# Fitting a minibinder to the helical face of a PAS fold-4 protein

A protein surface that mixes oily and charged side chains poses a chemical problem: a binder has to cover the oily ones without cutting the charged ones off from water or an opposite charge. This site, on a PAS fold-4 domain-containing protein from Gammaproteobacteria, is such a surface. Its helices present leucine, alanine, valine and tryptophan, with arginines and glutamates nearby.

The target sequence is: MHPLDEALSRLSATVAEAKESARHSRETALLVALRAWMDCRSTPAWLKSPDAREMLYINPAYTRQFGITYPGYGGQPDSAVWDDDTAAAFCKNDLRVLAANTEMEFIEDVGGIMYRVRKWPAAIDGVVLGVAGECLEPVNAGH

The starting design, a 65-residue minibinder, is: MDEDEEEIKRMKKILKKMLKERKEKGKRIKLSFNVFLKVMYILIDNPDSEDAEELKRLAAEFMID

The two are predicted to dock like this:
């Protein structure tokens, strides 16, 4: 199958699923769309609740890189799966994104490795629906 | 023209401009999360028009790996 045909098929299926989910709530339809975008990423990506207190979704790359599965993290704070110092640092940066209401980049210590991390308010027409993030490449901290 | 049809046409223009920029720069420009989310909202609310189908095809270009 041609790559564009495959992409169109996947997008069409996602739209159909989101439309069905919208019969229940607009928020549920958003999660379907967000999963589709995040699952296309080769890098860890995630969505937190609008108050940054609950993980709503982590993509497969997150699981591959960090060994954490969605069932153990969904609906939970970061401290459910990360140590308290790490979870506190993540949350501080999430709150900075919410306060600034704009995309920001951070350097975060994740399991002893420093990563470039991009975080942004997931928003439609100025309405923030959550705090999204993507873990990029490790930072070469010298030597 | 109603607000929904205008919104679809505006988003099509945005995606076409992004595709032109991708070709000119020779880099893979991907849809930002918020742009993709907006596209999905439009498609959920506006099924199966010719404009909506074209918008979907434009968005699919950014989903090729």
């Amino acid at each position: 199958m041609h790559p564009l045909d495959e992409a169109l098929s996947r997008l069409s299926a996602t739209v159909a699923e989101a439309k069905e989910s919208a019969r229940h709530s607009r928020e549920t339809a958003l999660l379907v769309a967000l999963r589709a975008w995040m699952d296309c990423r080769s890098t860890p990506a995630w969505l937190k609740s609008p108050d940054a207190r609950e993980m709503l979704y982590i993509n497969p790359a997150y699981t591959r890189q960090f060994g954490i599965t969605y069932p153990g993290y969904g609906g939970q704070p970061d401290s459910a799966v990360w140590d308290d110092d790490t979870a506190a640092a993540f949350c501080k940066n999430d709150l900075r994104v919410l306060a600034a209401n704009t995309e920001m980049e951070f350097i975060e210590d994740v399991g002893g490795i420093m990563y470039r991390v991009r975080k942004w308010p997931a928003a439609i027409d100025g309405v923030v629906l959550g705090v999204a993030g993507e873990c990029l490449e490790p930072v070469n901290a010298g030597h | 023209m109603d607000e929904d049809e205008e919104e679809i046409k505006r988003m099509k223009k945005i995606l076409k401009k992004m595709l032109k920029e991708r070709k000119e720069k020779g880099k893979r420009i991907k849809l930002s999360f918020n742009v993709f989310l907006k596209v999905m909202y439009i498609l959920i609310d506006n099924p199966d028009s010719e404009d909506a189908e074209e918008l979907k095809r434009l968005a699919a270009e950014f989903m090729i790996d």

All structures here are predictions, and the binding outcomes are computed from them rather than measured. The binder meets the target through its second and third helices and the adjoining loops. Each variant is made from the best design so far and compared with it.

## 1. K38M+M63E

Against the target, the K38M+M63E form is predicted to perform far worse than the starting design. Originally, K38 in binder helix 2 forms a salt bridge with target D125. M63, in helix 3, rests against target L11 and makes a backbone hydrogen bond to target R10.

The variant cannot be placed reliably on the target, so its contacts are unknown. Removing a charge pair and putting a carboxylate beside a leucine could each be costly.

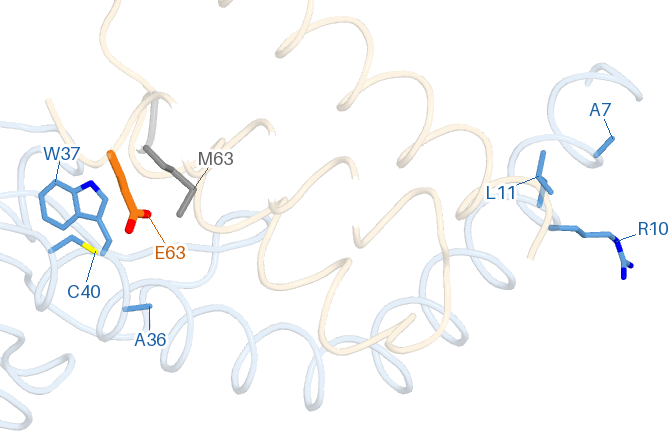
Binder mutation M63E near target R10, L11 and C40, with the old side chain in gray, the new one in orange and target residues in blue. Dashes in these pictures mark polar contacts in a single prediction; some don't hold up in repeat predictions, and the text doesn't count them.

## 2. K30L+F33L+L37F+R57K

With K30L+F33L+L37F+R57K, the binder is expected to bind far less tightly, and no dependable bound arrangement emerges. In the starting design, binder F33 nestles among target residues including L34, W37 and W120. One helical turn along, L37 meets target L30, L34 and I124.

Shrinking one side chain and enlarging the other keeps both hydrophobic but may spoil their fit. The mutations at binder K30, near target R41, and binder R57, against target L8, could also contribute.

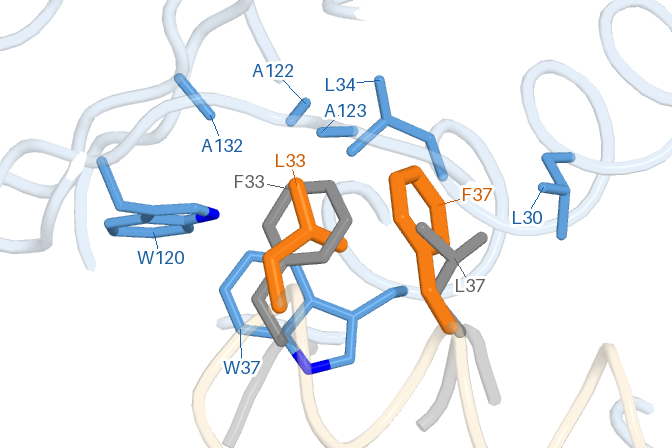
Binder mutations F33L+L37F with target L30, L34, W37 and W120.

## 3. F33W+L37F+K38E+K56F

For F33W+L37F+K38E+K56F, the prediction is greatly reduced binding, with no trustworthy model of the complex. Larger side chains at binder positions 33 and 37 may crowd the hydrophobic patch. K38E puts a negative charge where lysine paired with target D125, and K56F removes the amine that can hydrogen-bond to target S12. Any of these could be responsible.

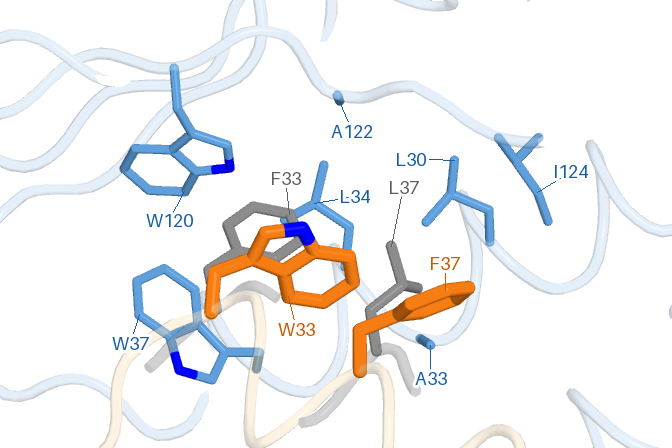
Binder mutations F33W+L37F with target L30, W37, W120 and I124.

## 4. K30R+N34I

If K30R+N34I is introduced, the computed verdict is improved binding. In the binder loop, R30 remains near the like charge of target R41, but now lies against that residue and forms a salt bridge with target E134. Arginine's flat guanidinium group can stack on another arginine, particularly when an acid is close by.

In helix 2, N34I gives up hydrogen bonds to the backbone of target P121 and A123 and finds no lasting partner. Nearby contacts shift too: binder F33 trades target A122 for L30, binder L37 loses target L34 and I124, and binder Y41 gains a hydrogen bond to the backbone of target R26. The arginine is a plausible source of the gain, though it is not tested alone. Both mutations are carried forward.

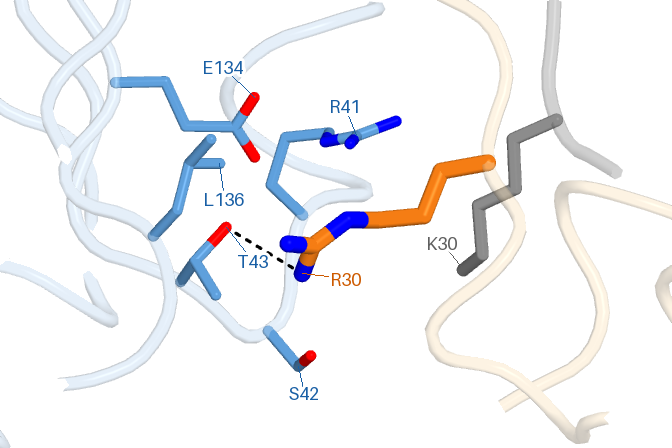
Binder mutation K30R with target R41, E134 and L136.

## 5. I34V+L43E

I34V+L43E renders the binder far less potent in the prediction, leaving its position on the target uncertain. Binder I34 has no persistent contact, so trimming it looks mild. L43, further along helix 2, sits against target V15. Glutamate there is the likelier culprit, because a valine offers nothing to replace the water that a carboxylate loses on burial.

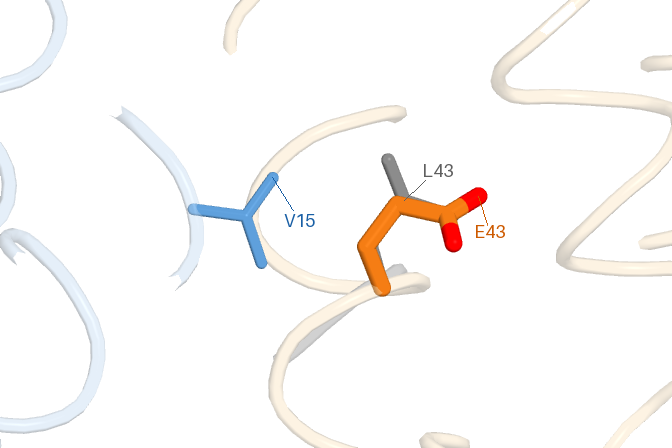
Binder mutation L43E beside target V15.

## 6. Y41F+I44M+E61R+M63K

The Y41F+I44M+E61R+M63K form is predicted to perform far worse than the best design so far, and it has no reliable placement. Before mutation, binder Y41 contacts target R26 and I124, and I44 contacts target A18 and K19. In helix 3, E61 meets target L4, and M63 lies against target L11 and C40. A lysine in that last, largely nonpolar spot is suspect, but the four effects cannot be separated here.

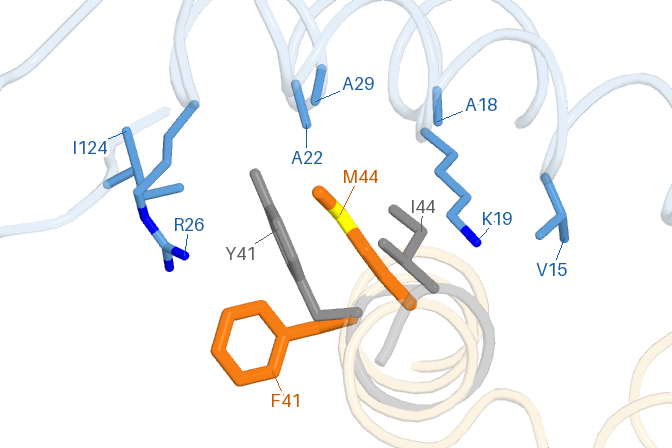
Binder mutations I44M+Y41F, overlaid on the earlier design's pose, with target A18, K19, R26 and I124.

## 7. M63Q

With M63Q alone, the binder is expected to bind far less tightly, and the modelled complex becomes unreliable. Glutamine is close to methionine in length and could in principle keep the backbone hydrogen bond to target R10. What changes is the tip, from a thioether to a polar amide. This suggests that target L11 and C40 prefer a nonpolar partner, which also fits the variants carrying M63E and M63K.

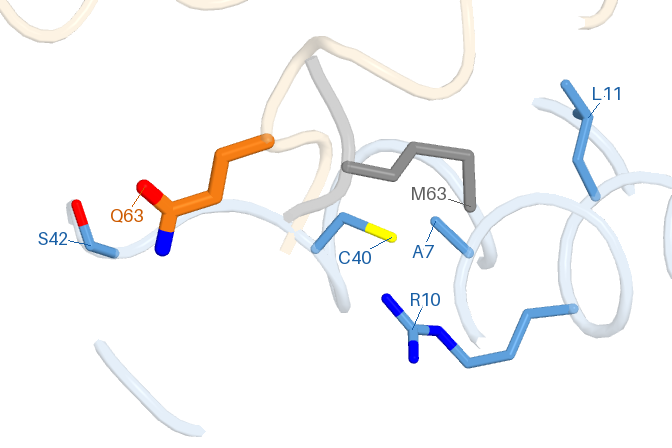
Binder mutation M63Q, overlaid on the earlier design's pose, with target R10, L11 and C40.

## 8. D4E

For D4E, the predicted call is essentially unchanged binding. This position lies in binder helix 1, and neither residue keeps up a contact with the target. Adding one methylene while preserving the charge presumably alters little that the target encounters. The mutation is not kept.

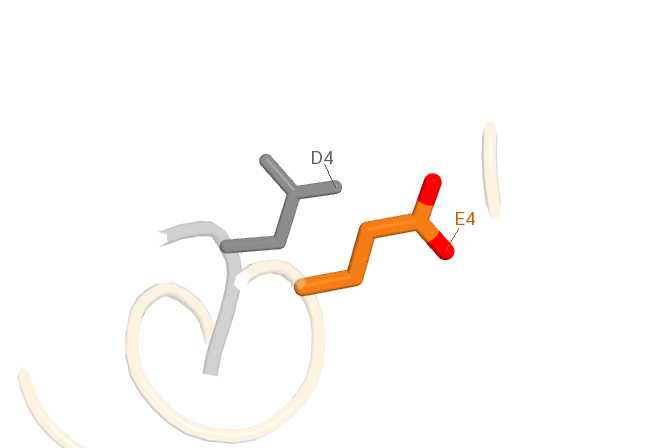
Binder mutation D4E, with no target residue near enough to be drawn.

## 9. I44Y+R57K

If I44Y+R57K is introduced, binding is predicted to be severely impaired, with no convincing bound structure. Binder I44 fits against target A18 and K19, where a long phenolic side chain may be hard to accommodate. R57K keeps its charge but changes the shape offered to target L8. It also appears in variant 2, another large loss, so it cannot be assumed harmless.

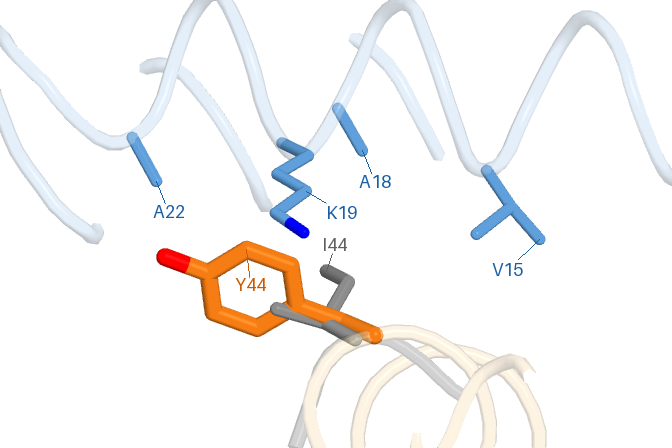
Binder mutation I44Y with target V15, A18, K19 and A22.

## 10. Y41F

Y41F renders the binder far more potent at binding the target, as modelled. The tyrosine in helix 2 hydrogen-bonds to the backbone of target R26 and touches target I124. Phenylalanine forfeits that bond, keeps the I124 contact and settles against target R26 and A29.

A hydrogen bond helps only if it repays the cost of taking its partners out of water, and here losing the hydroxyl seems to let the ring sit better. The result also suggests that the loss in variant 6 involves the accompanying mutations. Y41F joins K30R+N34I in the best design so far.

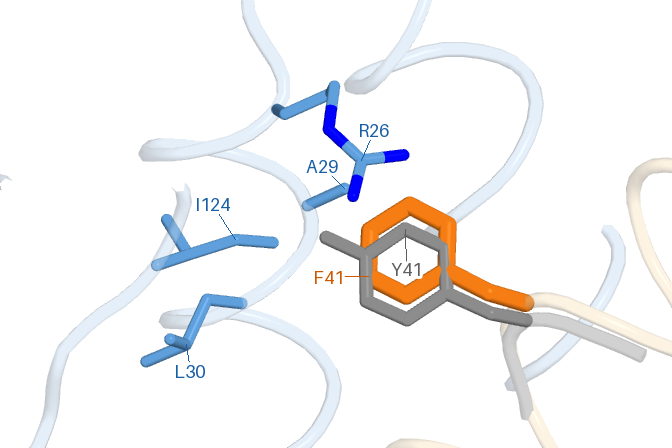
Binder mutation Y41F with target R26, A29, L30 and I124.

## 11. L31D+M40H+P47Y+D65V

Against the target, the L31D+M40H+P47Y+D65V form is predicted to fare far worse, and its contacts cannot be assigned with confidence. Binder M40 lies on target T14 and V15, where a rigid, more polar histidine may fit poorly. L31D adds a charge at the loop residue whose backbone bonds to target W37. Binder P47 and D65 only graze the target, although replacing them could affect local conformation.

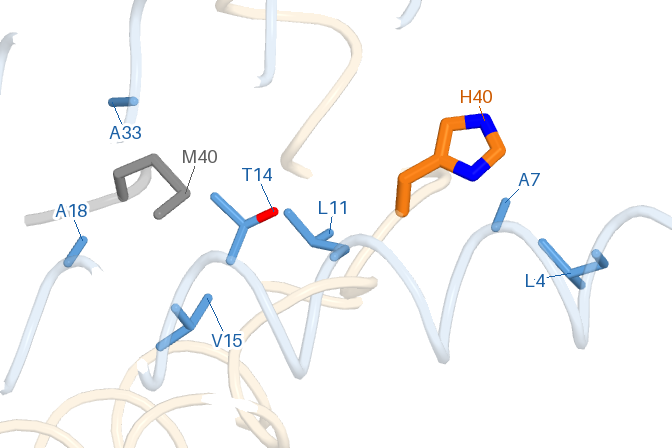
Binder mutation M40H, overlaid on the earlier design's pose, with target T14, V15 and A33.

## 12. F36I

With F36I, the binder is expected to bind far less tightly, and no credible docked arrangement remains. F36, in binder helix 2, spans target L11, A33 and W37. Isoleucine is also hydrophobic, but it is shorter and branches near the backbone, so it probably cannot fill the space that the ring occupies. Oiliness alone appears insufficient here.

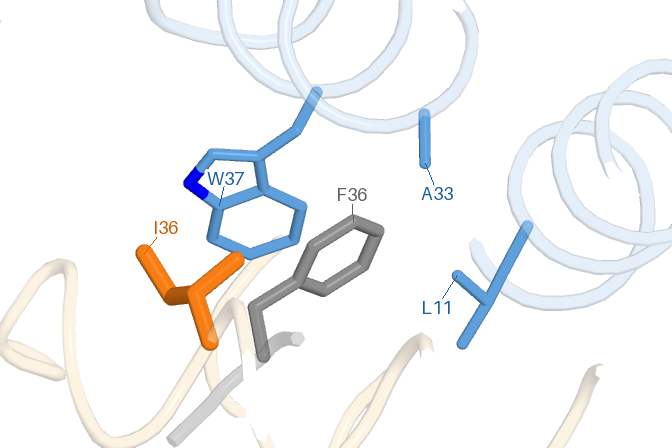
Binder mutation F36I among target L11, A33 and W37.

## 13. L31F+F36Y+L43I+D65H

For L31F+F36Y+L43I+D65H, the prediction is sharply reduced binding. Yet the mutated residues mostly keep their partners: F31 retains the backbone bond to target W37, Y36 spans target L11, A33 and W37, I43 meets target V15, and H65 brushes target C40.

Elsewhere, binder R30 no longer rests on target R41, and binder F33 loses target L30 and A33. Burying a hydroxyl at position 36 may add a penalty, but the contacts do not identify the responsible mutation.

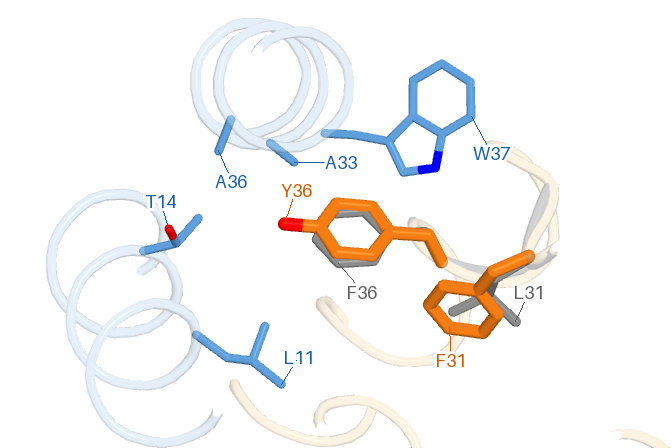
Binder mutations F36Y+L31F with target L11, T14, A33 and W37.

## 14. R30K+L31Y

If R30K+L31Y is introduced, the computed verdict is impaired binding. In the best design so far, binder R30 lies against target R41, and its salt bridge is now with target E137. The variant's loop changes partners: K30 only skims target E103, E105 and R118, while Y31 lies against target E103 and bonds to it through the backbone, leaving target W37.

Binder I29 gains a backbone bond to target R118, and binder D65 a salt bridge with target R41, while binder M63 exchanges its backbone bond to target R10 for simple packing. The new contacts apparently do not make up for the old.

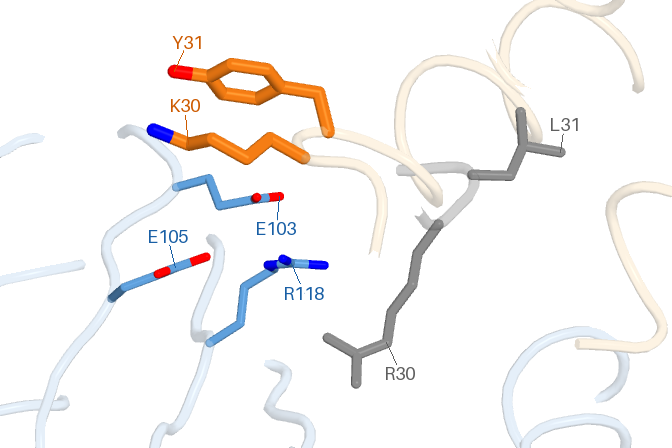
Binder mutations R30K+L31Y, with the old binder overlaid on the new pose, near target E103, E105 and R118.

## 15. E6K+M40I+I42L+E61V

E6K+M40I+I42L+E61V is predicted to render the binder more potent. In helix 2, M40 contacts target T14 and V15, whereas I40 sits against target A33. A compact, branched hydrocarbon may suit that small alanine. In helix 3, V61 makes lighter contact with target L4 than E61 does, and binder positions 6 and 42 have no sustained target contact before or after.

These contacts do not clearly explain the gain, and no one mutation can be credited. All four are carried forward.

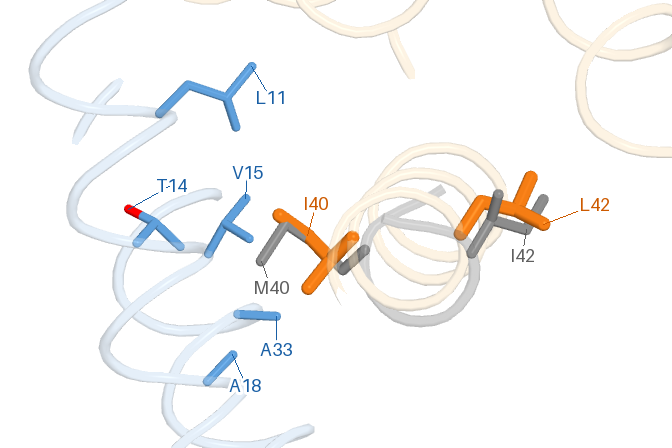
Binder mutations M40I+I42L with target T14, V15 and A33.

## 16. L31M+S32N+L37I+D65N

The L31M+S32N+L37I+D65N form is predicted to perform worse than the best design so far. Binder I37 adds target A33 and I124 to the existing contact with target L30, which binder F41 now reaches too. N65 hydrogen-bonds to the backbone of target C40, and N32, like the serine before it, only grazes target W37.

However, binder position 31 loses its backbone bond to target R41, R30 its salt bridge with target E137, and F33 its hold on target L30 and A33. The same F33 losses occur in variant 13, hinting that these contacts matter more than those gained.

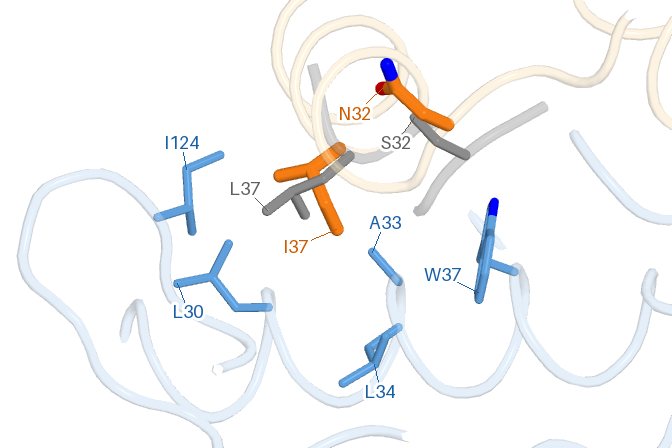
Binder mutations L37I+S32N with target L30, A33, W37 and I124.

## 17. L31P+F36L+A59V+A60S

With L31P+F36L+A59V+A60S, the binder is expected to bind far less tightly, and its placement is unresolved. Proline removes the backbone NH and restricts the loop where binder L31 bonds to target W37 and R41. F36L removes the ring, as F36I does. In helix 3, A59V adds bulk near target L11, and A60S brings a hydroxyl to target A7 and L8. Each is a plausible liability.

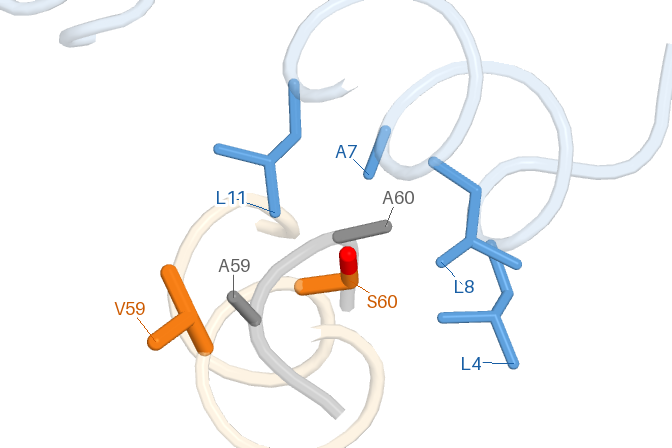
Binder mutations A60S+A59V with target L4, A7, L8 and L11.

## The final design and what this target wants

The best design overall is variant 15, which differs from the start by E6K+K30R+N34I+M40I+Y41F+I42L+E61V. It is predicted to bind far better than the starting design, with a confidently modelled interface.

Its sequence is: MDEDEKEIKRMKKILKKMLKERKEKGKRIRLSFIVFLKVIFLLIDNPDSEDAEELKRLAAVFMID

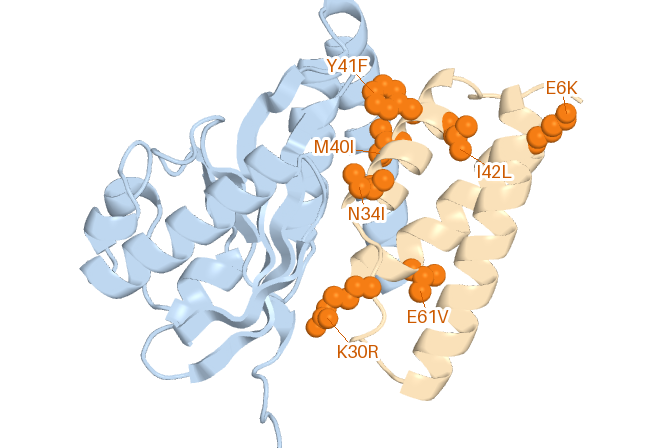
The whole final complex, with the target in pale blue, the binder in pale orange and side chains that differ from the start as orange spheres.

The predictions favor a hydrophobic face on binder helix 2 built around three phenylalanines. F33 sits among target L30, A33, L34, W37 and W120, F36 spans target L11, A33 and W37, and F41 meets target R26, A29 and I124. Single mutations support phenylalanine over isoleucine at 36 and over tyrosine at 41. The case for F33, and for the aliphatic L37, I40, L43 and I44 around the rings, rests on contacts and combined mutations.

In the preceding binder loop, the predictions favor arginine at 30, lying against target R41 within reach of a glutamate, and an L31 backbone able to bond to target W37 and R41. In helix 3 they favor methionine at 63 against target L11 and C40. The best design also keeps binder K56 hydrogen-bonded to target S12, a small A60 against target A7 and L8, and I64 against target P3 and L4.

The changes to avoid, by these predictions, are polar or charged replacements for binder M63 and loss of the ring at 36. Less certainly, they include a charge at 43, larger aromatics at 33, 37 or 44, and mutations that gain contacts elsewhere while loosening those of binder R30 and F33.